Designing an antibody Fv against TsaE

The target was the tRNA threonylcarbamoyladenosine biosynthesis protein TsaE from Zoogloea.

Target sequence: MHLLDESATLSIGERLAKALPDRLTIHLIGDLGAGKTTLCRGLLRGLGYLGKVKSPTYTLVEPYKDSRIVVYHFDFYRFTDANEFLEAGLDEYFEGSGIRLVEWPERAQPFLPEADLEIRLQIDSGGGRTLTLLPLSPEGRKCLQNLDSS

Starting Fv, numbered sequentially along each chain: VH: QVQLVESGGGVVRPGRSLRLSCAASGFIVKARGMNWVRQAPGKGLEWVAYIRGGGSDKYYRDSVKGRFTISRDDSKNTLYLQMNSLRTEDTAVYYCARLYRSPSSWKGYTAQRTVWGLGTTVTVSS VL: DIVMTQSPLSLSVTPGEPASISCRSSQSLDIPFVEIFLDWYLQKPGHSPQLLIYLVSNRSSGVPDRFSGSGSGTEYTLKISRVEAEDVGVYYCMQEQYEPYTFGQGTKLEIK

The two are predicted to dock like this:
């Protein structure tokens, strides 16, 4: 899927929000500046959150409880050792209800739980983005089936 | 090195129970979606059950719903299949498997490999 | 449940000749924006299944390039450009697009 600009990335995030179950883990894959945080912002807007959204590069996780569904936004950009995931007790955030949005998931492997959905963003040479959706679980597949019907 | 080893198979009469175990090494079972797949003698492969990575959501084929329970013990890095009310149709070799694989086309993200165990045999007969 | 129907169910091939196995799903596996979770496995006699092709057309690590996969919708094909003696066994297609996950019946490949 080709995304022309930042507005298109926000729009896909908002559309995805309508398809979300009460529990899902999403891994966001792409280079710095690919639009991962913009997608997270669109998704949070679609869930009714109206505040600022920044990637939690220093705090590792940012909970959003003012939205229709609780969201935990992770960013592991600063990890140098994947064991930091376990040492910070972050595995506990992946139990129970809520949506997990994980930027830079590769830096927490092999300890990071498997995603229900991978969203891949690639920067195109013309300034747009290519988005690819990869459902990895029954929950992820059902979510994308709902996205198609919305 | 990634490995899956099943145990707990045997010969039982219809209506009895068995618990299969699958010991994993080289990866963390809790972090991955895991499956049981079976193969009746001289027959093809049949998916049985799935347990979600990073959670406890479970899915079953219809013919085993209510009789079989997939689970794991995170402290032992081990997957289980509790099989109750066994029937002769459940006779098979049972494999545990990690079936997930993504394309390896993205920088900095490593595709996961599919892994199958060696299988354990369950025979249900009177 | 999605029924996966393989054809042929048995195949006898002269070494060095090509082989082709088809797999038909009872409904389309296409979902917009979504990869197609259709895989091919080889089960050699006495062994557990080994992955050959994943996501329709991607070869698993260590699989020779004489194996290729293709297809979309309801029709999928595994091709072996030049069959070798070590290719004997039973080939299965499998879909993970919809629950329950289902396999084809298997295609037994033998050498003439």
């Amino acid at each position: 899927m080709h995304l022309l600009d930042e507005s298109a990335t926000l729009s896909i995030g908002e559309r995805l929000a309508k398809a979300l179950p009460d529990r899902l883990t999403i891994h966001l894959i792409g280079d710095l500046g690919a639009g991962k945080t913009t997608l997270c912002r669109g998704l949070l807007r679609g869930l009714g959150y109206l505040g600022k959204v920044k990637s939690p590069t220093y705090t590792l996780v940012e909970p959003y409880k003012d939205s229709r569904i609780v969201v935990y936004h992770f960013d592991f950009y600063r990890f140098t050792d994947a064991n930091e995931f376990l040492e910070a007790g972050l595995d506990e955030y992946f139990e129970g209800s809520g949506i997990r949005l994980v930027e830079w998931p590769e830096r927490a492997q092999p300890f990071l739980p498997e995603a229900d959905l991978e969203i891949r963003l690639q920067i195109d040479s013309g300034g747009g983005r290519t988005l690819t959706l990869l459902p990895l679980s029954p929950e992820g597949r059902k979510c994308l089936q709902n996205l198609d019907s919305s | 090195q990634v490995q899956l080893v099943e145990s707990g198979g045997g010969v039982v009469r219809p209506g009895r129970s068995l618990r299969l175990s699958c010991a994993a090494s080289g990866f963390i079972v809790k972090a991955r979606g895991m499956n049981w797949v079976r193969q009746a003698p001289g027959k093809g492969l049949e998916w049985v059950a799935y347990i979600r990575g990073g959670g406890s959501d479970k899915y079953y084929r219809d013919s085993v719903k209510g009789r079989f329970t997939i689970s794991r013990d995170d402290s032992k890095n081990t997957l289980y299949l509790q099989m109750n009310s066994l029937r002769t149709e459940d006779t098979a070799v049972y494999y545990c498997a990690r079936l997930y694989r993504s394309p390896s086309s993205w920088k900095g993200y490593t595709a996961q490999r599919t892994v199958w165990g060696l299988g354990t045999t369950v025979t249900v007969s009177s | 449940d999605i029924v996966m129907t393989q054809s042929p169910l048995s195949l006898s091939v002269t070494p060095g000749e090509p082989a082709s196995i088809s797999c038909r799903s009872s409904q389309s596996l296409d979902i917009p924006f979504v990869e197609i979770f259709l895989d091919w496995y080889l089960q050699k006699p006495g062994h557990s299944p080994q992955l050959l092709i994943y996501l329709v057309s991607n070869r698993s690590s260590g699989v020779p390039d004489r194996f290729s996969g293709s297809g979309s919708g309801t029709e999928y094909t595994l091709k072996i450009s030049r069959v070798e003696a070590e290719d004997v066994g039973v080939y299965y297609c499998m879909q993970e697009q919809y629950e329950p996950y289902t396999f084809g019946q298997g295609t037994k490949l033998e050498i003439k």

Every gain, loss or lack of effect described here was a computational estimate, and the structures too were modelled rather than measured.

Trial 1 made heavy K30H/R52Y/Y100V/Y109Q, and predicted binding was far weaker. In the starting design, heavy K30 and R52 formed salt bridges with target D91 and D116, respectively, while heavy Y100 and Y109 both hydrogen-bonded to target E118. Losing charge pairs on this acidic surface may have mattered, but the variant could not be placed reliably, and no single change could be blamed. The starting design was retained.

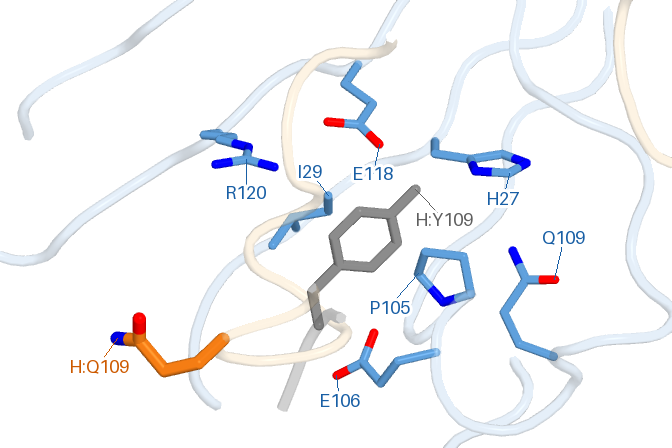
Heavy Y109Q, with the variant laid onto the earlier pose, showing the old side chain in gray, the new one in orange and target residues including I29, P105, E106 and E118 in blue. These views use one predicted model apiece and draw its polar contacts as dashes; the text counts only contacts that most of the models share.

In trial 2, heavy A31V raised computed binding. The position kept its backbone hydrogen bond to target E114, and the valine added packing against target L112 and P113. A branched nonpolar side chain probably covered this hydrophobic patch better than alanine's methyl group had. The change was carried forward.

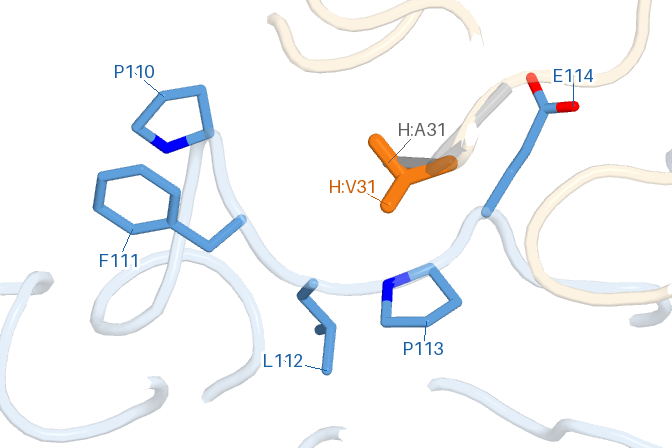
Heavy A31V beside target residues P110 through E114.

Trial 3, heavy Y50F, left predicted binding about the same. Both rings lay against target P138, and the phenylalanine also met target S137. The hydroxyl therefore seemed to contribute little, and the tyrosine stayed.

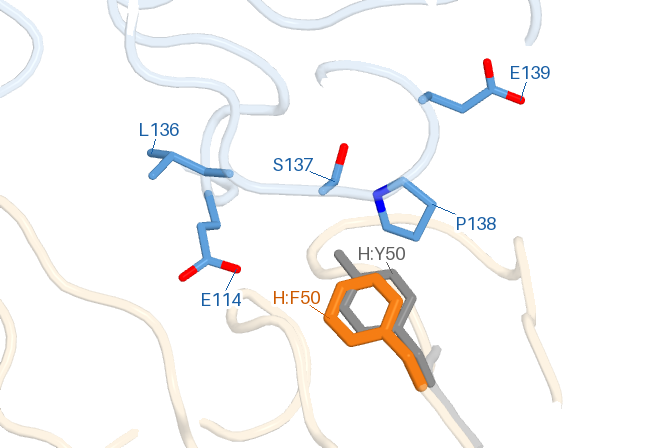
Heavy Y50F near target S137, P138 and E139.

Trial 4 combined heavy P103W/W106I with light F33G and was expected to reduce affinity. Heavy W106 had spread across target I29, G30, D31, W104 and E106, whereas isoleucine kept only the G30 and D31 packing and added a backbone hydrogen bond to target R120. Tryptophan at heavy 103 lost the proline's contacts with target R120 and L134. Glycine at light 33 preserved a backbone bond to target L133 but had no ring to rest on target M1. The combined loss of packing was a plausible cause, and the set was dropped.

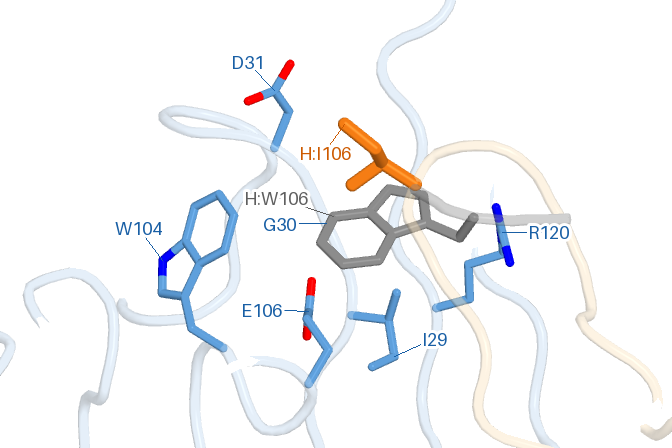
Heavy W106I with target I29, G30, D31, W104, E106 and R120.

With heavy G53Y/S105R/R113G in trial 5, predicted binding became much stronger. Heavy G53 had only grazed target E114, but the tyrosine packed against target P113 and hydrogen-bonded to target T25, a pairing suited to a ring with a polar tip. Nearby, heavy S56 and D57 gained packing against target R23 and E139. Heavy R105 scarcely reached target E106, and heavy 113 had no stable contact before or after. Although the tyrosine made the most visible difference, its contribution was not separated from the others. All three changes entered the best design so far.

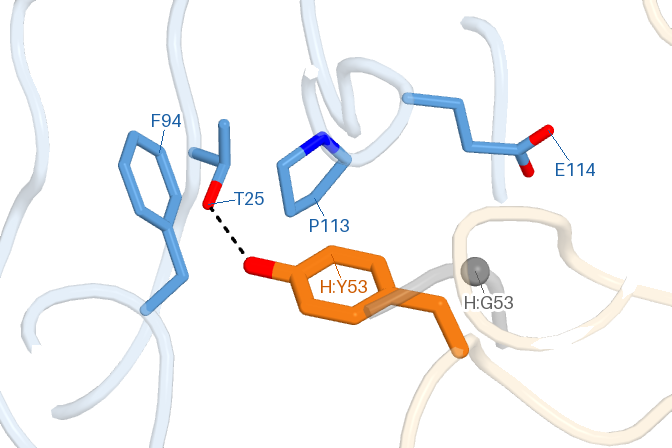
Heavy G53Y with target T25, F94, P113 and E114.

Computed binding went down in trial 6, which made heavy Y100R. The tyrosine had rested against target E114 and L136. Arginine kept the L136 contact and hydrogen-bonded to that residue's backbone, but it lost the E114 packing and brought a positive charge close to target R141. Repulsion probably outweighed the new bond, and the change was discarded.

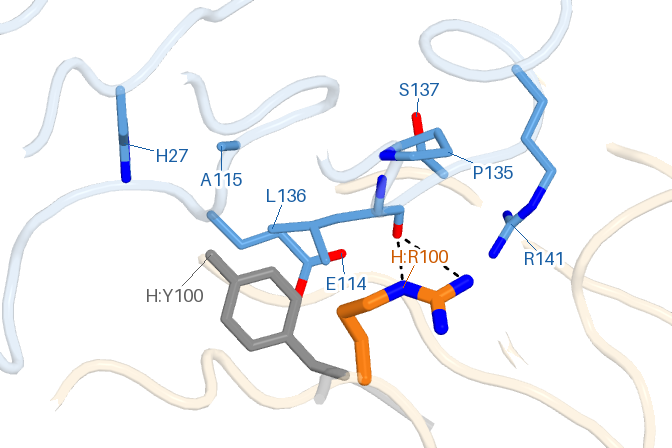
Heavy Y100R near target E114, L136 and R141.

Trial 7, heavy R32H/G33H/S104Y with light Q97M, was expected to enhance affinity. Heavy R32 had by then only brushed the target, whereas histidine hydrogen-bonded to target E114. Heavy H33 kept the glycine's backbone bond to that glutamate, packed against it and target S137, and bonded to the backbone of target A115. Heavy Y104 replaced a marginal contact with packing on target I29 and E106 and a hydrogen bond to the latter. Light 97 remained peripheral. Rings able both to pack and to donate hydrogen bonds appeared to suit these glutamate-bearing patches, though the gain belonged to the group. All four changes were kept.

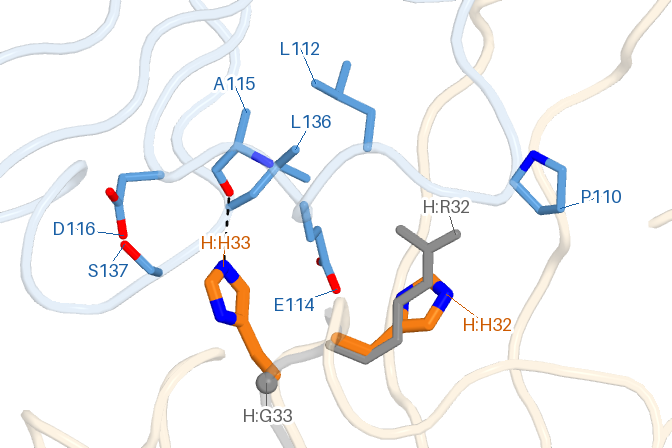
Heavy G33H and R32H near target E114, A115 and S137.

In trial 8, heavy Y100V/W106L/Y109G made little difference to predicted binding. Heavy Y100 had contacted target E114, L136 and E118, heavy W106 had covered target I29 and E106, and heavy Y109 had touched target Q109. None of the smaller replacements held a lasting contact. New interactions elsewhere, including a salt bridge from heavy K30 to target E95, may have compensated, but others were lost, so the contacts did not fully explain this tolerance. The variant was not adopted.

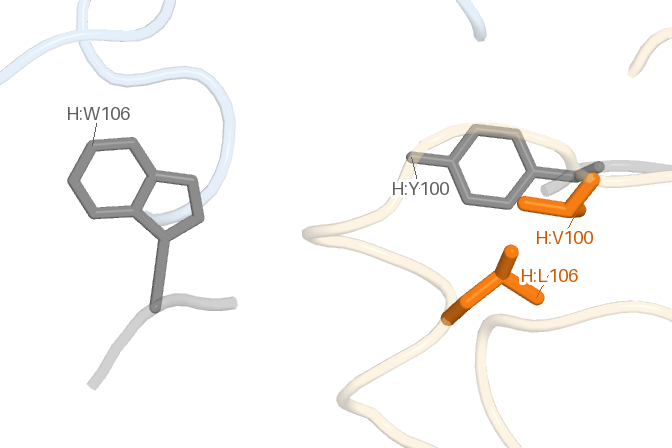
Heavy W106L and Y100V, with the old binder laid onto the new pose and no target residue close enough to draw.

Trial 9 made heavy D57N, and computed binding held roughly steady. The aspartate had formed a salt bridge with target R23 while sitting near the like charge of target E139. Asparagine gave up the bridge but hydrogen-bonded to that glutamate. The loss and the gain may have cancelled, and the aspartate remained.

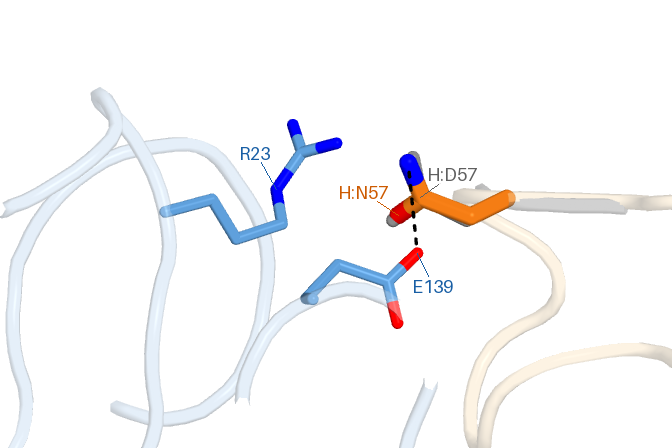
Heavy D57N with target R23 and E139.

Heavy R101N/W106L and light F37V/E96L, combined in trial 10, were expected neither to help nor to hurt appreciably. Light F37 had covered target L134, P135 and L136, of which valine reached only P135. Leucine at light 96 lost the salt bridge and backbone bond to target R141. Heavy L106 again made no persistent contact, and heavy 101 stayed marginal. Heavy Y50 gained a hydrogen bond to target E139, but it was unclear why the losses cost so little. The best design so far was unchanged.

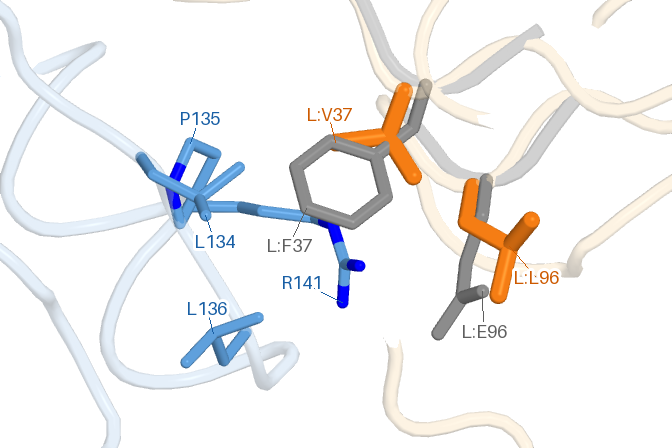
Light F37V and E96L with target L134, P135, L136 and R141.

Trial 11 paired heavy I28N/D57E with light Y98D, and predicted binding was similar. Glutamate at heavy 57 reproduced the aspartate's situation, attracted to target R23 and close to target E139. The other changes removed packing between heavy I28 and target F111 and between light Y98 and target Q145, suggesting that these contacts were dispensable in this combination. None of the changes was carried forward.

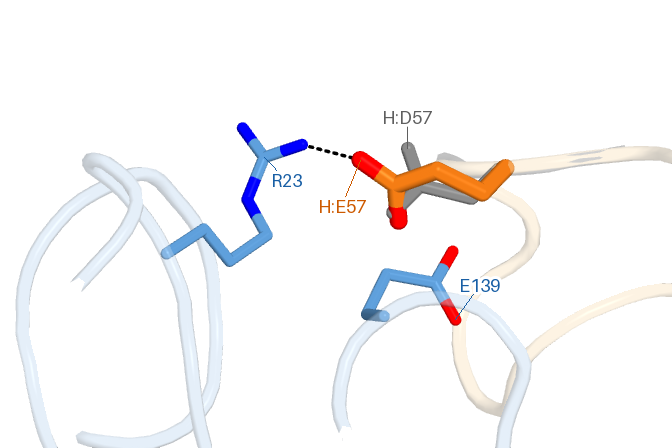
Heavy D57E with target R23 and E139.

In trial 12, heavy Y53F/S56G/Y104A weakened predicted binding. Phenylalanine at heavy 53 kept the ring's packing but could not hydrogen-bond to target T25. Heavy G56 lost the serine's contact with target R23, and heavy A104 no longer engaged target I29 or E106. Any of these losses, or their sum, could have been responsible, and the set was rejected.

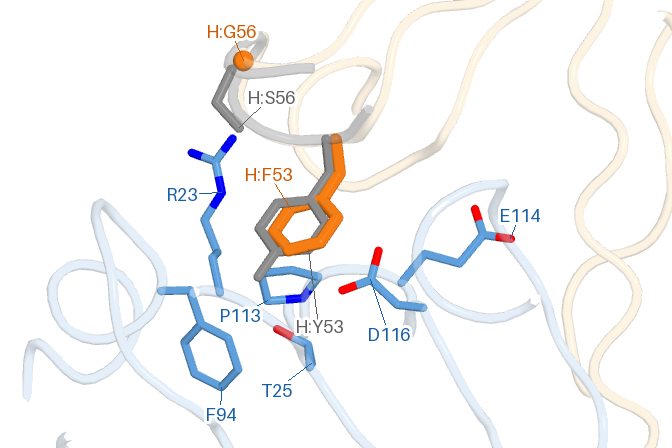
Heavy Y53F and S56G near target R23, T25, P113 and E114.

Trial 13, heavy R52K with light M97P/Y101A, was expected to hurt binding. Lysine at heavy 52 kept the salt bridge to target D116 and added one to target E139, but lost the arginine's packing against target R23 and E139. The bridge from heavy D57 to target R23 also disappeared. Light A101 lost the tyrosine's hydrogen bond and packing with target R141, while proline at light 97 remained peripheral but might have strained its loop. An additional charge pair evidently did not make up for the rest, and the changes were dropped.

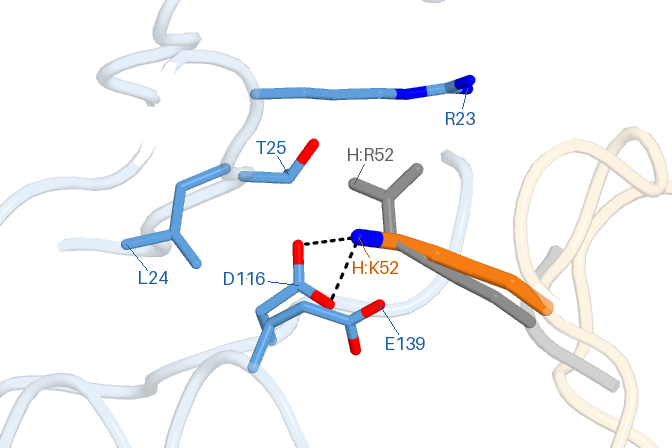
Heavy R52K near target R23, D116 and E139.

Computed binding hardly moved with heavy V31F in trial 14. The phenylalanine retained the backbone bond to target E114 and the contact with target P113, and it traded target L112 for L86, D91 and F111. A wider reach brought no clear benefit, perhaps because valine already covered the useful nonpolar surface. Valine was retained.

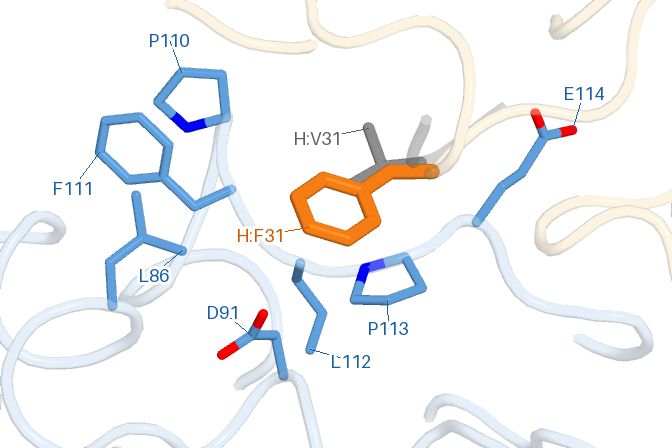
Heavy V31F with target L86, D91 and P110 through E114.

Trial 15 made heavy Y53G/Y104T/Y109T and light E35Y, with essentially no effect on predicted affinity. Heavy 53 lost its contacts with target T25 and P113, heavy 104 exchanged target I29 and E106 for a hydrogen bond to target R120, and heavy 109 loosened its contact with target Q109. Light Y35 kept the glutamate's contacts with target T132 through L134 and added packing and a hydrogen bond to target R120. These gains may have offset the losses, or the heavy-chain tyrosines may have mattered less than their contacts suggested. The variant was not adopted.

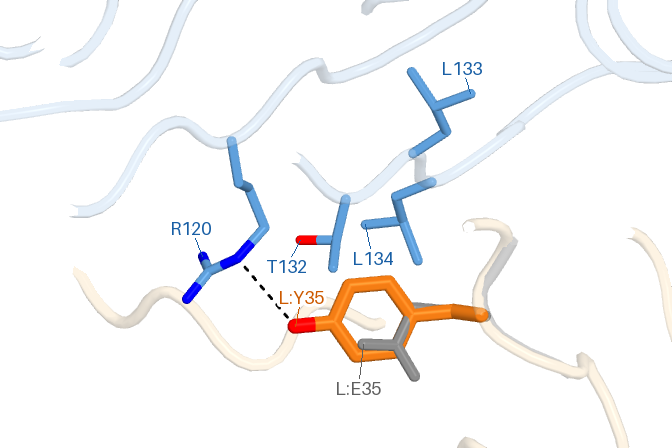
Light E35Y with target R120, T132, L133 and L134.

The best design overall came from trial 7. It carried heavy A31V/R32H/G33H/G53Y/S104Y/S105R/R113G and light Q97M, and its predicted binding was far stronger than at the start, with a confidently modelled interface.

Final sequence: VH: QVQLVESGGGVVRPGRSLRLSCAASGFIVKVHHMNWVRQAPGKGLEWVAYIRYGGSDKYYRDSVKGRFTISRDDSKNTLYLQMNSLRTEDTAVYYCARLYRSPYRWKGYTAQGTVWGLGTTVTVSS VL: DIVMTQSPLSLSVTPGEPASISCRSSQSLDIPFVEIFLDWYLQKPGHSPQLLIYLVSNRSSGVPDRFSGSGSGTEYTLKISRVEAEDVGVYYCMQEMYEPYTFGQGTKLEIK

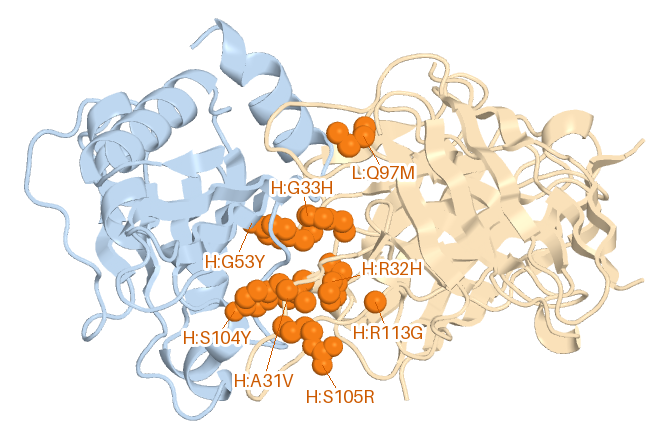
The whole final complex, with the target in pale blue, the binder in pale orange and side chains that differ from the start as orange spheres.

Taken together, the predictions favored close coverage of the target loop from L112 to A115. The clearest preference was for a hydrophobic side chain larger than alanine at heavy 31, where valine sufficed. Histidines at heavy 32 and 33, facing target E114, and tyrosines at heavy 53 and 104, facing target T25 and E106, were favored only as members of groups, and the tyrosines could be replaced in one combination. Along target L133 to R141, the favored design used nonpolar packing from light F33, V34 and F37 and hydrogen bonding from light Y101, while basic heavy K30 and R52 paired with target aspartates elsewhere.

The models tolerated either tyrosine or phenylalanine at heavy 50, an acid or asparagine at heavy 57, and some smaller residues at heavy 100, 106 and 109. They disfavored arginine at heavy 100, near target R141. They also argued against the tested combinations that removed both basic residues at heavy 30 and 52, stripped the ring from light 33 or 101, or pared back heavy 53, 56 and 104 together.